# Substitutions in a minibinder against a PIN domain nuclease

The target is a PIN domain nuclease from a Pseudomonadota toxin-antitoxin system.

Target sequence: MRLLLDTHILLWLAGNDPRLPKTVLQLVEDTRNTLVFSAASMWEIAVKRSRGRPDFPHDAPVIRQALLDAGYQELAIDSHHAMASTELPKIHGDPFDRILIAQAQLGGMVLVTADQTVARYPGAIKLV

Starting binder sequence: SKEADRRTIVMIKLRHARRITRFYLRTGTLSKKTIKKFKKLAKVVAKFSKKRGQELLELLAQG

Folding the sequences together gives this model.
Amino acid sequence: MRLLLDTHILLWLAGNDPRLPKTVLQLVEDTRNTLVFSAASMWEIAVKRSRGRPDFPHDAPVIRQALLDAGYQELAIDSHHAMASTELPKIHGDPFDRILIAQAQLGGMVLVTADQTVARYPGAIKLV
Amino acid sequence: SKEADRRTIVMIKLRHARRITRFYLRTGTLSKKTIKKFKKLAKVVAKFSKKRGQELLELLAQG
Repeated sequence: MRLLLDTHILLWLAGNDPRLPKTVLQLVEDTRNTLVFSAASMWEIAVKRSRGRPDFPHDAPVIRQALLDAGYQELAIDSHHAMASTELPKIHGDPFDRILIAQAQLGGMVLVTADQTVARYPGAIKLV
Repeated sequence: SKEADRRTIVMIKLRHARRITRFYLRTGTLSKKTIKKFKKLAKVVAKFSKKRGQELLELLAQG
């Protein structure tokens, strides 16, 4: 399967977070899955970092390079992603998550998320 | 921070090493050089998580 990993999943993988579900580890370690991350997630991480929160130590360039070195595919945002995100039902307001949902729908990917609100959208969404 | 950056690199390398190891356990063999490399990685991983380091060593021992 082609798996689009949401921003929290990427951060949990990077941060040695004890909350990282076994389900996610199984998905990521299964060679039948193609692992994809979005430029939208890199943008969100960089924005959160720029706000100077002392409990947010994540550096988007470091995470991005580590993911690329590990064979993950980067997905750019294009105009079709941006336009489709505005047409989504008003269930979730976060523009980063709306871009991810649109990208998964347009690209025929399974969006992997721990966010119950995101999981309310139609399409192939794996709630973990 | 330097420690957070190193943790990021190490933990993502761990996921990749396990993915490669699982593939070759099903379809072939890991090279002696790759096994040695991943054993060294397991020691580095153990600095951040003893459990995660041991899990990689156990996976490498399957064969």

All structures and binding outcomes here are predicted by computation, not measured.

## Round 1: p.Thr8Ile + p.Phe48Tyr

The predicted effect of p.Thr8Ile + p.Phe48Tyr is a large reduction in binding. Thr8, in the binder's first helix, nestles against target Ala14, Val62 and Ile63, while Phe48, in the second, has no steady partner on the target. The variant cannot be placed confidently. Isoleucine may crowd a snug site, but neither substitution is tested alone. The starting design remains the baseline, the best design so far, on which each round builds.

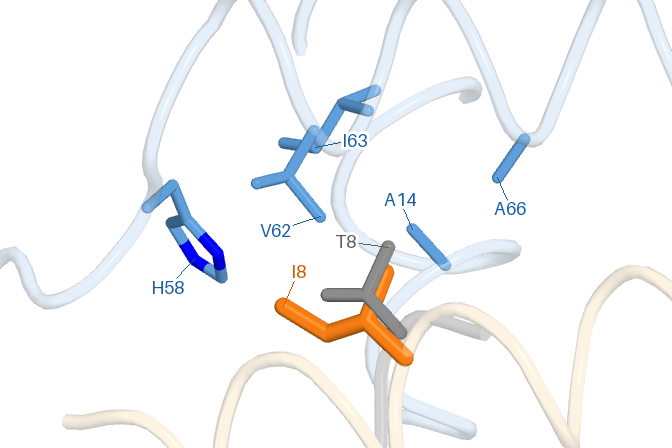
Close-up of p.Thr8Ile, with the old side chain gray, the new one orange, and target Ala14, His58, Val62, Ile63 and Ala66 blue. In every panel, a dashed line is a polar contact in that particular model; the text goes by what most predictions agree on, which may be fewer bonds.

## Round 2: p.Arg52Phe

The substitution p.Arg52Phe gives a much worse predicted binder and is dropped. Arg52, in the binder's third helix, only grazes target Asn16 and Leu25, yet with phenylalanine no reliable complex emerges. Such light contacts do not explain so large a loss.

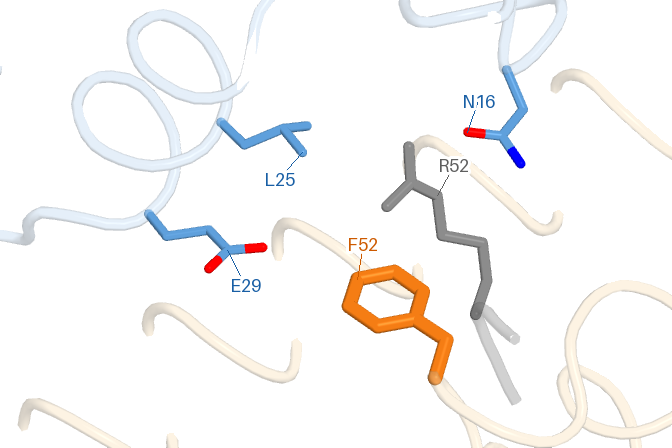
The p.Arg52Phe site, with target Asn16, Leu25 and Glu29.

## Round 3: p.Ala4Leu + p.Phe48Lys

With p.Ala4Leu + p.Phe48Lys in place, the design is expected to bind far worse, so the baseline stands. Binder Ala4 rests against target Pro57, whereas the variant's position is uncertain. Leucine may be too large beside that loop, or lysine at binder position 48 may unsettle the binder's own packing.

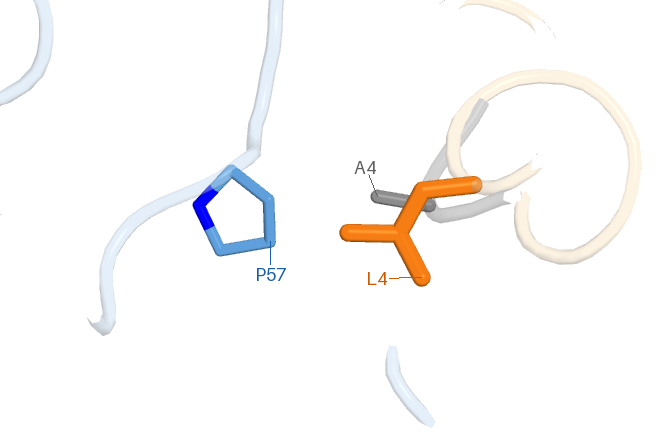
The p.Ala4Leu site beside target Pro57.

## Round 4: p.Phe23Val + p.Arg26Gly

Under p.Phe23Val + p.Arg26Gly, predicted affinity falls steeply, and neither substitution is kept. Both original binder residues meet target Thr31, Phe23 by packing and Arg26 by a hydrogen bond. The variant has no dependable placement. Valine has less reach and glycine has no side chain, so together they probably release this target loop.

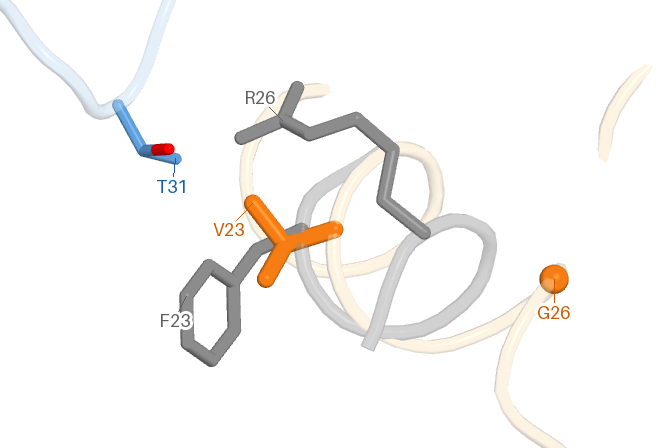
The p.Phe23Val + p.Arg26Gly sites, with target Thr31.

## Round 5: p.Arg18Phe

Judged against the baseline, the computed effect of p.Arg18Phe is a large loss of binding. Binder Arg18 lies along target Glu29 and forms a salt bridge with it. Phenylalanine offers that carboxylate no countercharge, which may explain why no convincing complex is found. Arginine stays.

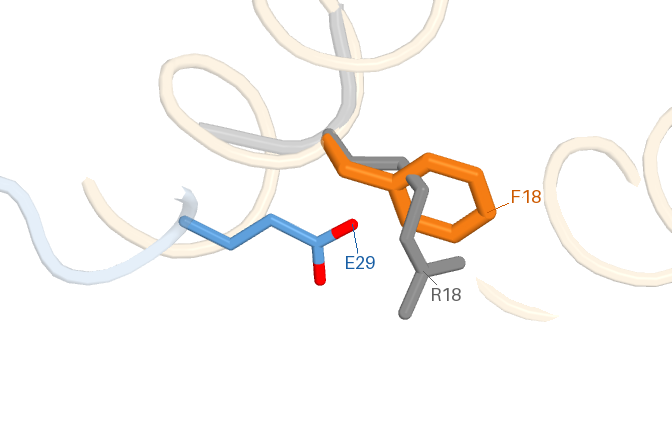
Close-up of p.Arg18Phe with target Glu29.

## Round 6: p.Asp5Gly + p.Phe23Tyr

The pair p.Asp5Gly + p.Phe23Tyr yields a much weaker modelled binder and is set aside. Binder Asp5 touches target Val62 but sits near the like charge of target Asp59. Glycine removes that charge at the likely cost of packing and helix stability, while tyrosine adds a hydroxyl to the ring that meets target Thr31. The variant's contacts are unresolved, and either change could be responsible.

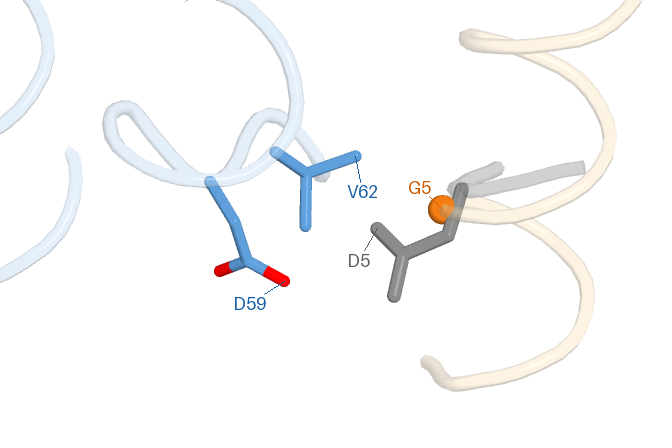
The p.Asp5Gly site, with target Asp59 and Val62.

## Round 7: p.Ile12Val + p.His16Trp

Carrying p.Ile12Val + p.His16Trp, the design is predicted to bind much less well and is discarded. Binder Ile12 fits among target Ala14, Ala66 and Leu67, and binder His16 touches target Ala70 and hydrogen-bonds to its backbone. No trustworthy arrangement replaces these contacts. Valine may underfill the nonpolar patch, and tryptophan may be too bulky to preserve the hydrogen bond.

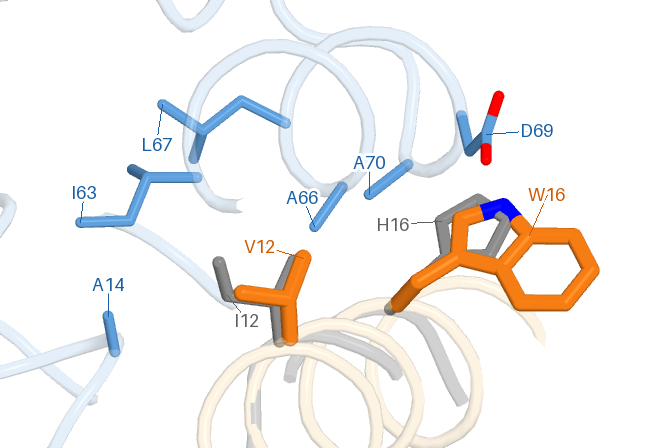
The p.Ile12Val + p.His16Trp sites, with target Ala14, Ile63, Ala66, Leu67, Asp69 and Ala70.

## Round 8: p.Met11Leu

Under p.Met11Leu, computed affinity moves sharply downward, so methionine is retained. Binder Met11 lies against target Asn16, and the leucine variant finds no clear position. Although both residues are hydrophobic, the flexible, unbranched methionine may follow this loop's surface in a way that leucine cannot.

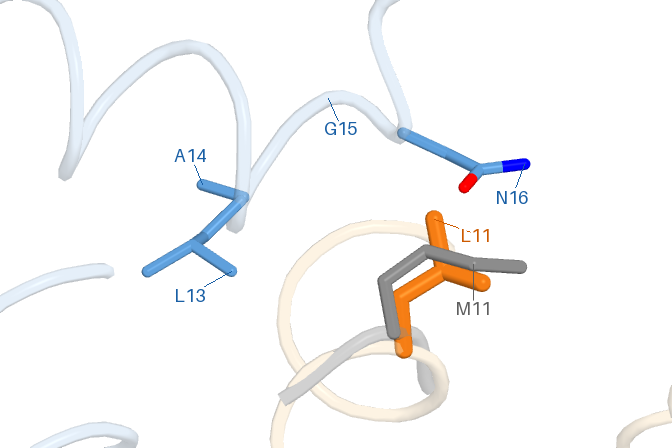
Close-up of p.Met11Leu with target Leu13, Ala14, Gly15 and Asn16.

## Round 9: p.Arg22Ile

The effect of p.Arg22Ile on predicted binding is a large reduction, leaving the baseline unchanged. Binder Arg22, like Arg18 a turn away, forms a salt bridge with target Glu29. Isoleucine cannot do so, and the complex becomes uncertain. Together with round 5, this suggests that neither arginine can cover for the other.

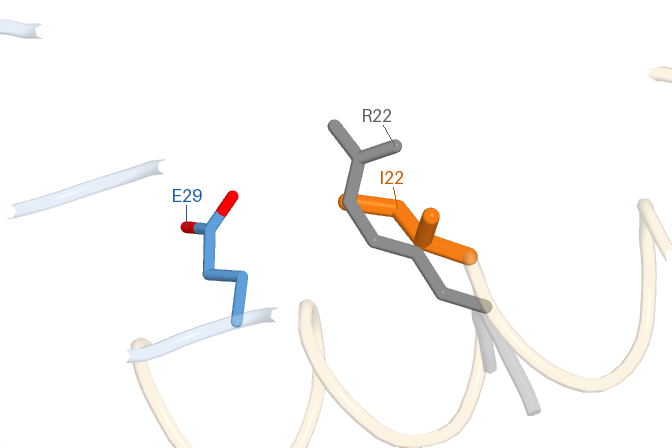
The p.Arg22Ile site, with target Glu29.

## Round 10: p.Phe48Pro

The substitution p.Phe48Pro makes a far poorer predicted binder and is not kept. Binder Phe48 has no persistent target contact, so lost contacts do not explain why the variant lacks a reliable placement. Proline, which has no backbone amide hydrogen, may distort the binder's second helix.

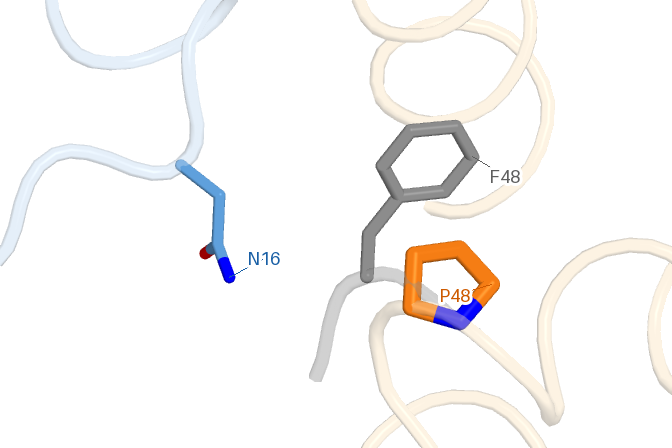
Close-up of p.Phe48Pro with target Asn16.

## Round 11: p.Arg7Lys + p.Thr27Glu

With p.Arg7Lys + p.Thr27Glu in place, the design is expected to bind far better, and both substitutions enter the baseline. Binder Arg7 simply rests on target Gly15, whereas Lys7 keeps that contact and adds a hydrogen bond to the glycine's backbone. The shorter side chain may position its charged group better. Binder position 27 makes no steady target contact before or after. The new bond is a plausible cause, but the two contributions cannot be separated.

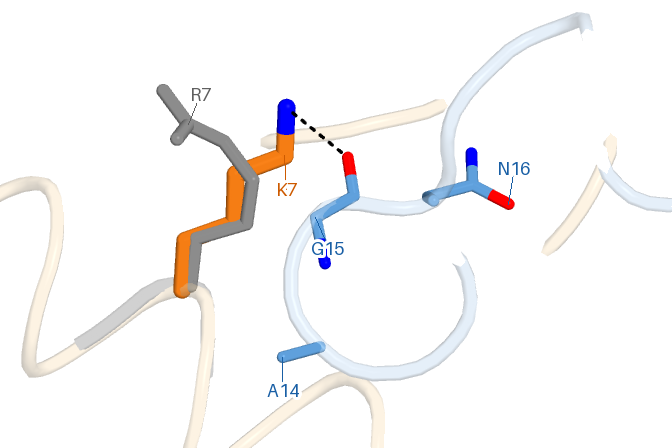
The p.Arg7Lys site, with target Ala14, Gly15 and Asn16.

## Round 12: p.Asp5Asn + p.Arg19Glu

Under p.Asp5Asn + p.Arg19Glu, modelled affinity drops far below the new baseline, and the pair is rejected. Binder Arg19 hydrogen-bonds to the backbone of target Val28, Asp30 and Asn33 and lies against Glu29, Thr31 and Leu35. Glutamate cannot donate those bonds and brings negative charge to an acidic stretch. This probably outweighs any relief that binder Asn5 offers near target Asp59, though the variant's geometry is undetermined and Asn5 could itself be harmful.

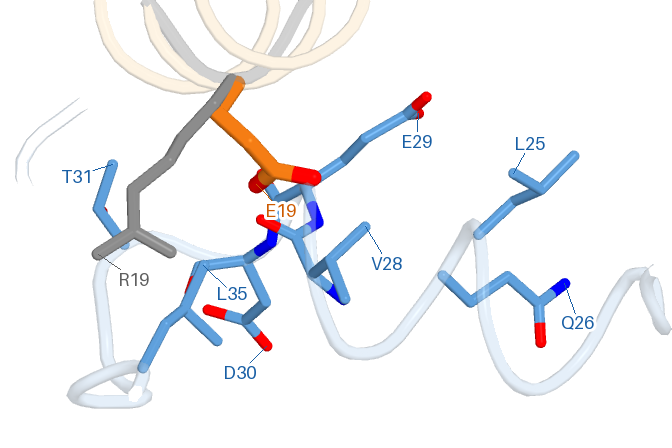
The p.Arg19Glu site, laid onto the earlier design's pose, with target Leu25, Gln26, Val28, Glu29, Asp30, Thr31 and Leu35.

## Round 13: p.Asp5Thr + p.Phe23Met

The computed effect of p.Asp5Thr + p.Phe23Met is a steep decline in binding, and the baseline holds. The binder's contacts with target Val62 and Thr31 give way to an ill-defined complex. Threonine removes the like charge near target Asp59 but is a poor helix former, and methionine lacks phenylalanine's flat face. Either could contribute.

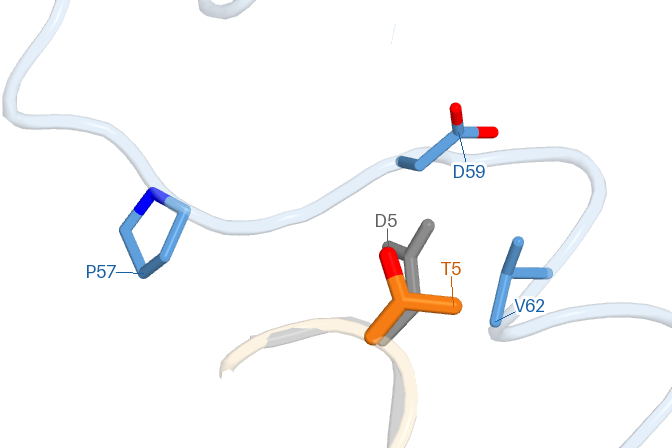
Close-up of p.Asp5Thr with target Pro57, Asp59 and Val62.

## Round 14: p.Arg15Tyr

The substitution p.Arg15Tyr brings essentially no change in predicted binding and is not adopted. Binder Arg15 lies against target Leu13, Leu25 and Val28 and forms a salt bridge with Glu29. Tyrosine keeps the leucine contacts and gains a hydrogen bond to the Leu13 backbone, but gives up Val28 and the salt bridge. Binder Ile12 also loses touch with target Ala14. Gains and losses appear to cancel.

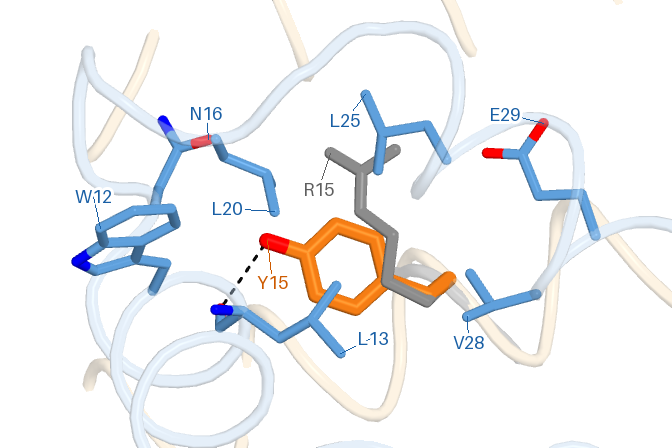
The p.Arg15Tyr site, with target Trp12, Leu13, Asn16, Leu20, Leu25, Val28 and Glu29.

## Round 15: p.Asp5Tyr + p.Lys7Leu

With p.Asp5Tyr + p.Lys7Leu, the design is predicted to bind much worse, and neither change is carried forward. No secure binding mode appears. Leucine cannot reproduce the hydrogen bond from binder Lys7 to target Gly15, and tyrosine may be too large for the place where binder Asp5 meets target Val62.

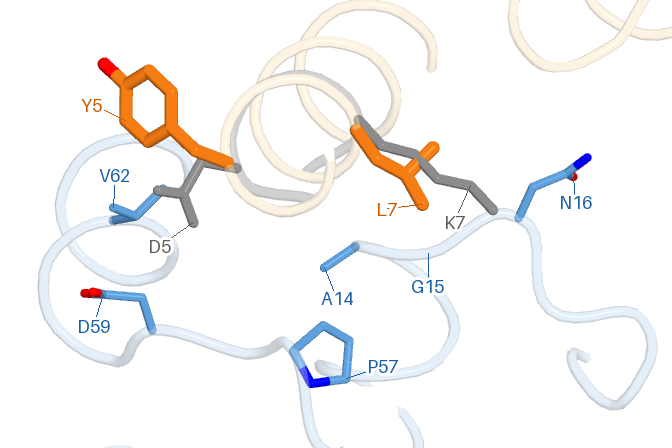
The p.Asp5Tyr + p.Lys7Leu sites, with target Ala14, Gly15, Asn16, Pro57, Asp59 and Val62.

## Round 16: p.Ser49Val + p.Arg52Leu

Under p.Ser49Val + p.Arg52Leu, expected affinity falls heavily, so the baseline stays. Ser49, in a binder loop, only brushes target Asn16, but in this baseline binder Arg52 hydrogen-bonds to that asparagine. The variant cannot be positioned reliably. As in round 2, a nonpolar residue at binder position 52 may suit this polar partner poorly, although valine may share the blame.

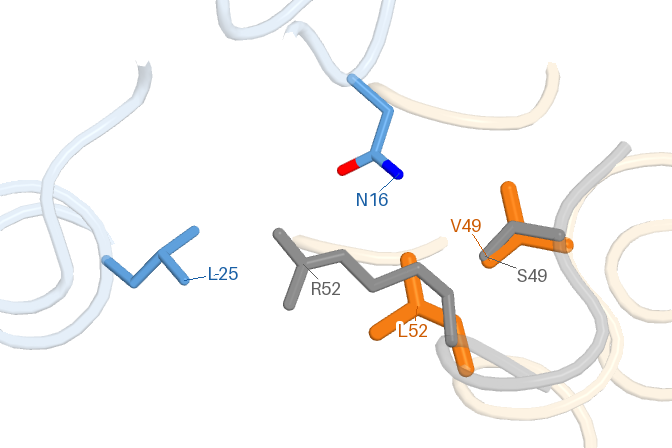
The p.Ser49Val + p.Arg52Leu sites, with target Asn16 and Leu25.

## Round 17: p.Arg15Trp

The predicted effect of p.Arg15Trp on binding is an improvement, and it joins the baseline. Binder Trp15 gives up arginine's salt bridge with target Glu29 and its contact with Val28. Like tyrosine, it touches target Leu13 and Leu25 and hydrogen-bonds to the Leu13 backbone, but it also reaches Asn16 and Leu20. Binder Ile12 meanwhile stays against target Ala14. This broader packing plausibly explains why tryptophan gains where tyrosine only breaks even.

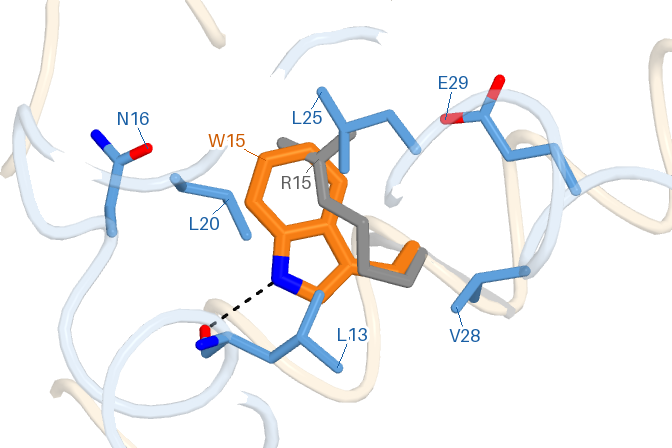
Close-up of p.Arg15Trp with target Leu13, Asn16, Leu20, Leu25, Val28 and Glu29.

## Round 18: p.Thr8Ile + p.Arg19Pro

The pair p.Thr8Ile + p.Arg19Pro produces a much worse computed binder and is dropped. The resulting complex is poorly defined. Proline cannot make binder Arg19's bonds to the backbone of target Val28, Asp30 and Asn33, and it probably kinks the main binding helix. Isoleucine may again crowd target Ala14, Val62 and Ile63.

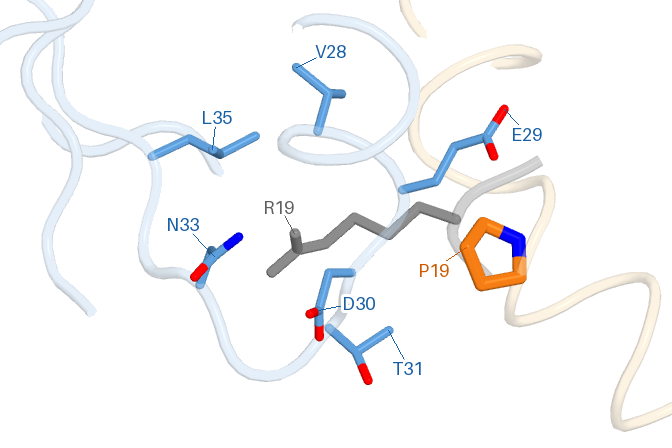
The p.Arg19Pro site, with target Val28, Glu29, Asp30, Thr31, Asn33 and Leu35.

## Round 19: p.Trp15Met + p.Arg19Lys

With p.Trp15Met + p.Arg19Lys in place, the design is expected to bind far worse, and the baseline is retained. Binder Met15 still touches target Leu13 and Leu25 but loses the backbone hydrogen bond and the contacts with Asn16 and Leu20. Binder Lys19 still meets target Glu29 and Thr31 but loses Leu35 and all of arginine's backbone bonds. Positive charge alone seems unable to replace the branched guanidinium group, though both substitutions thin the interface.

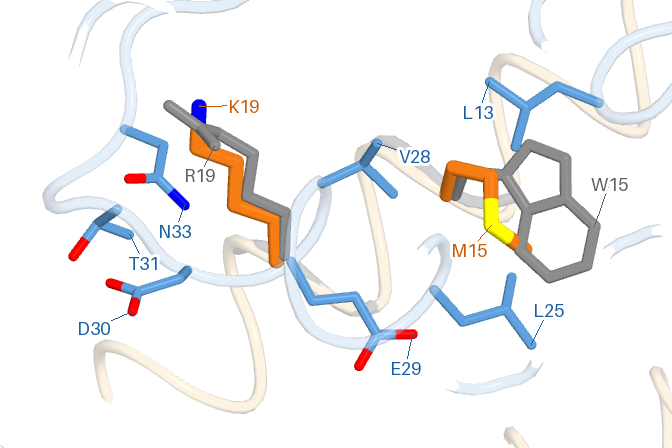
The p.Trp15Met + p.Arg19Lys sites, with target Leu13, Leu25, Val28, Glu29, Asp30, Thr31 and Asn33.

## The resulting design

The best design of the series carries p.Arg7Lys + p.Arg15Trp + p.Thr27Glu. Its interface is modelled with confidence, and it is predicted to bind far better than the start.

Final binder sequence: SKEADRKTIVMIKLWHARRITRFYLREGTLSKKTIKKFKKLAKVVAKFSKKRGQELLELLAQG

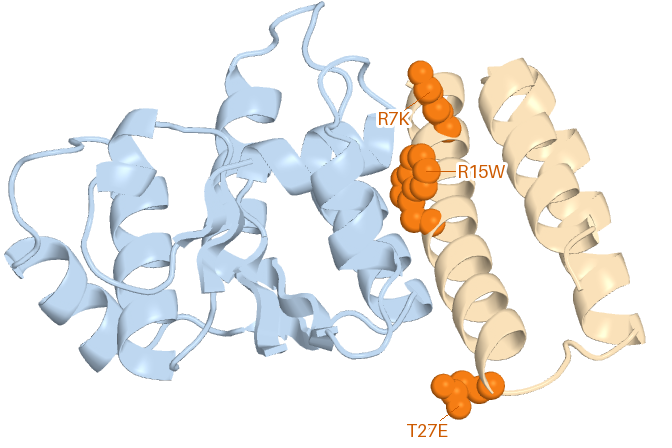
The whole final complex, with the target pale blue, the binder pale orange, and side chains that differ from the start as orange spheres.

## What this target wants from a binder

The predictions favor a first helix that combines close packing with hydrogen bonds to the target's backbone. On the binder, that means lysine at 7 for target Gly15, tryptophan at 15 for the patch of target Leu13, Leu20 and Leu25, histidine at 16 for target Ala70, and arginine at 19 for target Val28, Asp30 and Asn33. Binder Arg18 and Arg22 supply positive charge to target Glu29, while binder Met11 and Arg52 meet target Asn16.

They also favor keeping binder Ala4 and Thr8 compact, Ile12 large enough to span its nonpolar patch, and Phe23 against target Thr31. These preferences, like those at 7, 16 and 19, rest on paired substitutions and are less certain.

The predictions disfavor nonpolar replacements for binder Arg18, Arg22 or Arg52, leucine at 11, and proline within the helices. Apparent flaws and idle positions also call for caution: every variant that changes binder Asp5, despite its nearby like charge, or Phe48, despite its lack of steady contact, is predicted to bind far worse, though most carry a second substitution.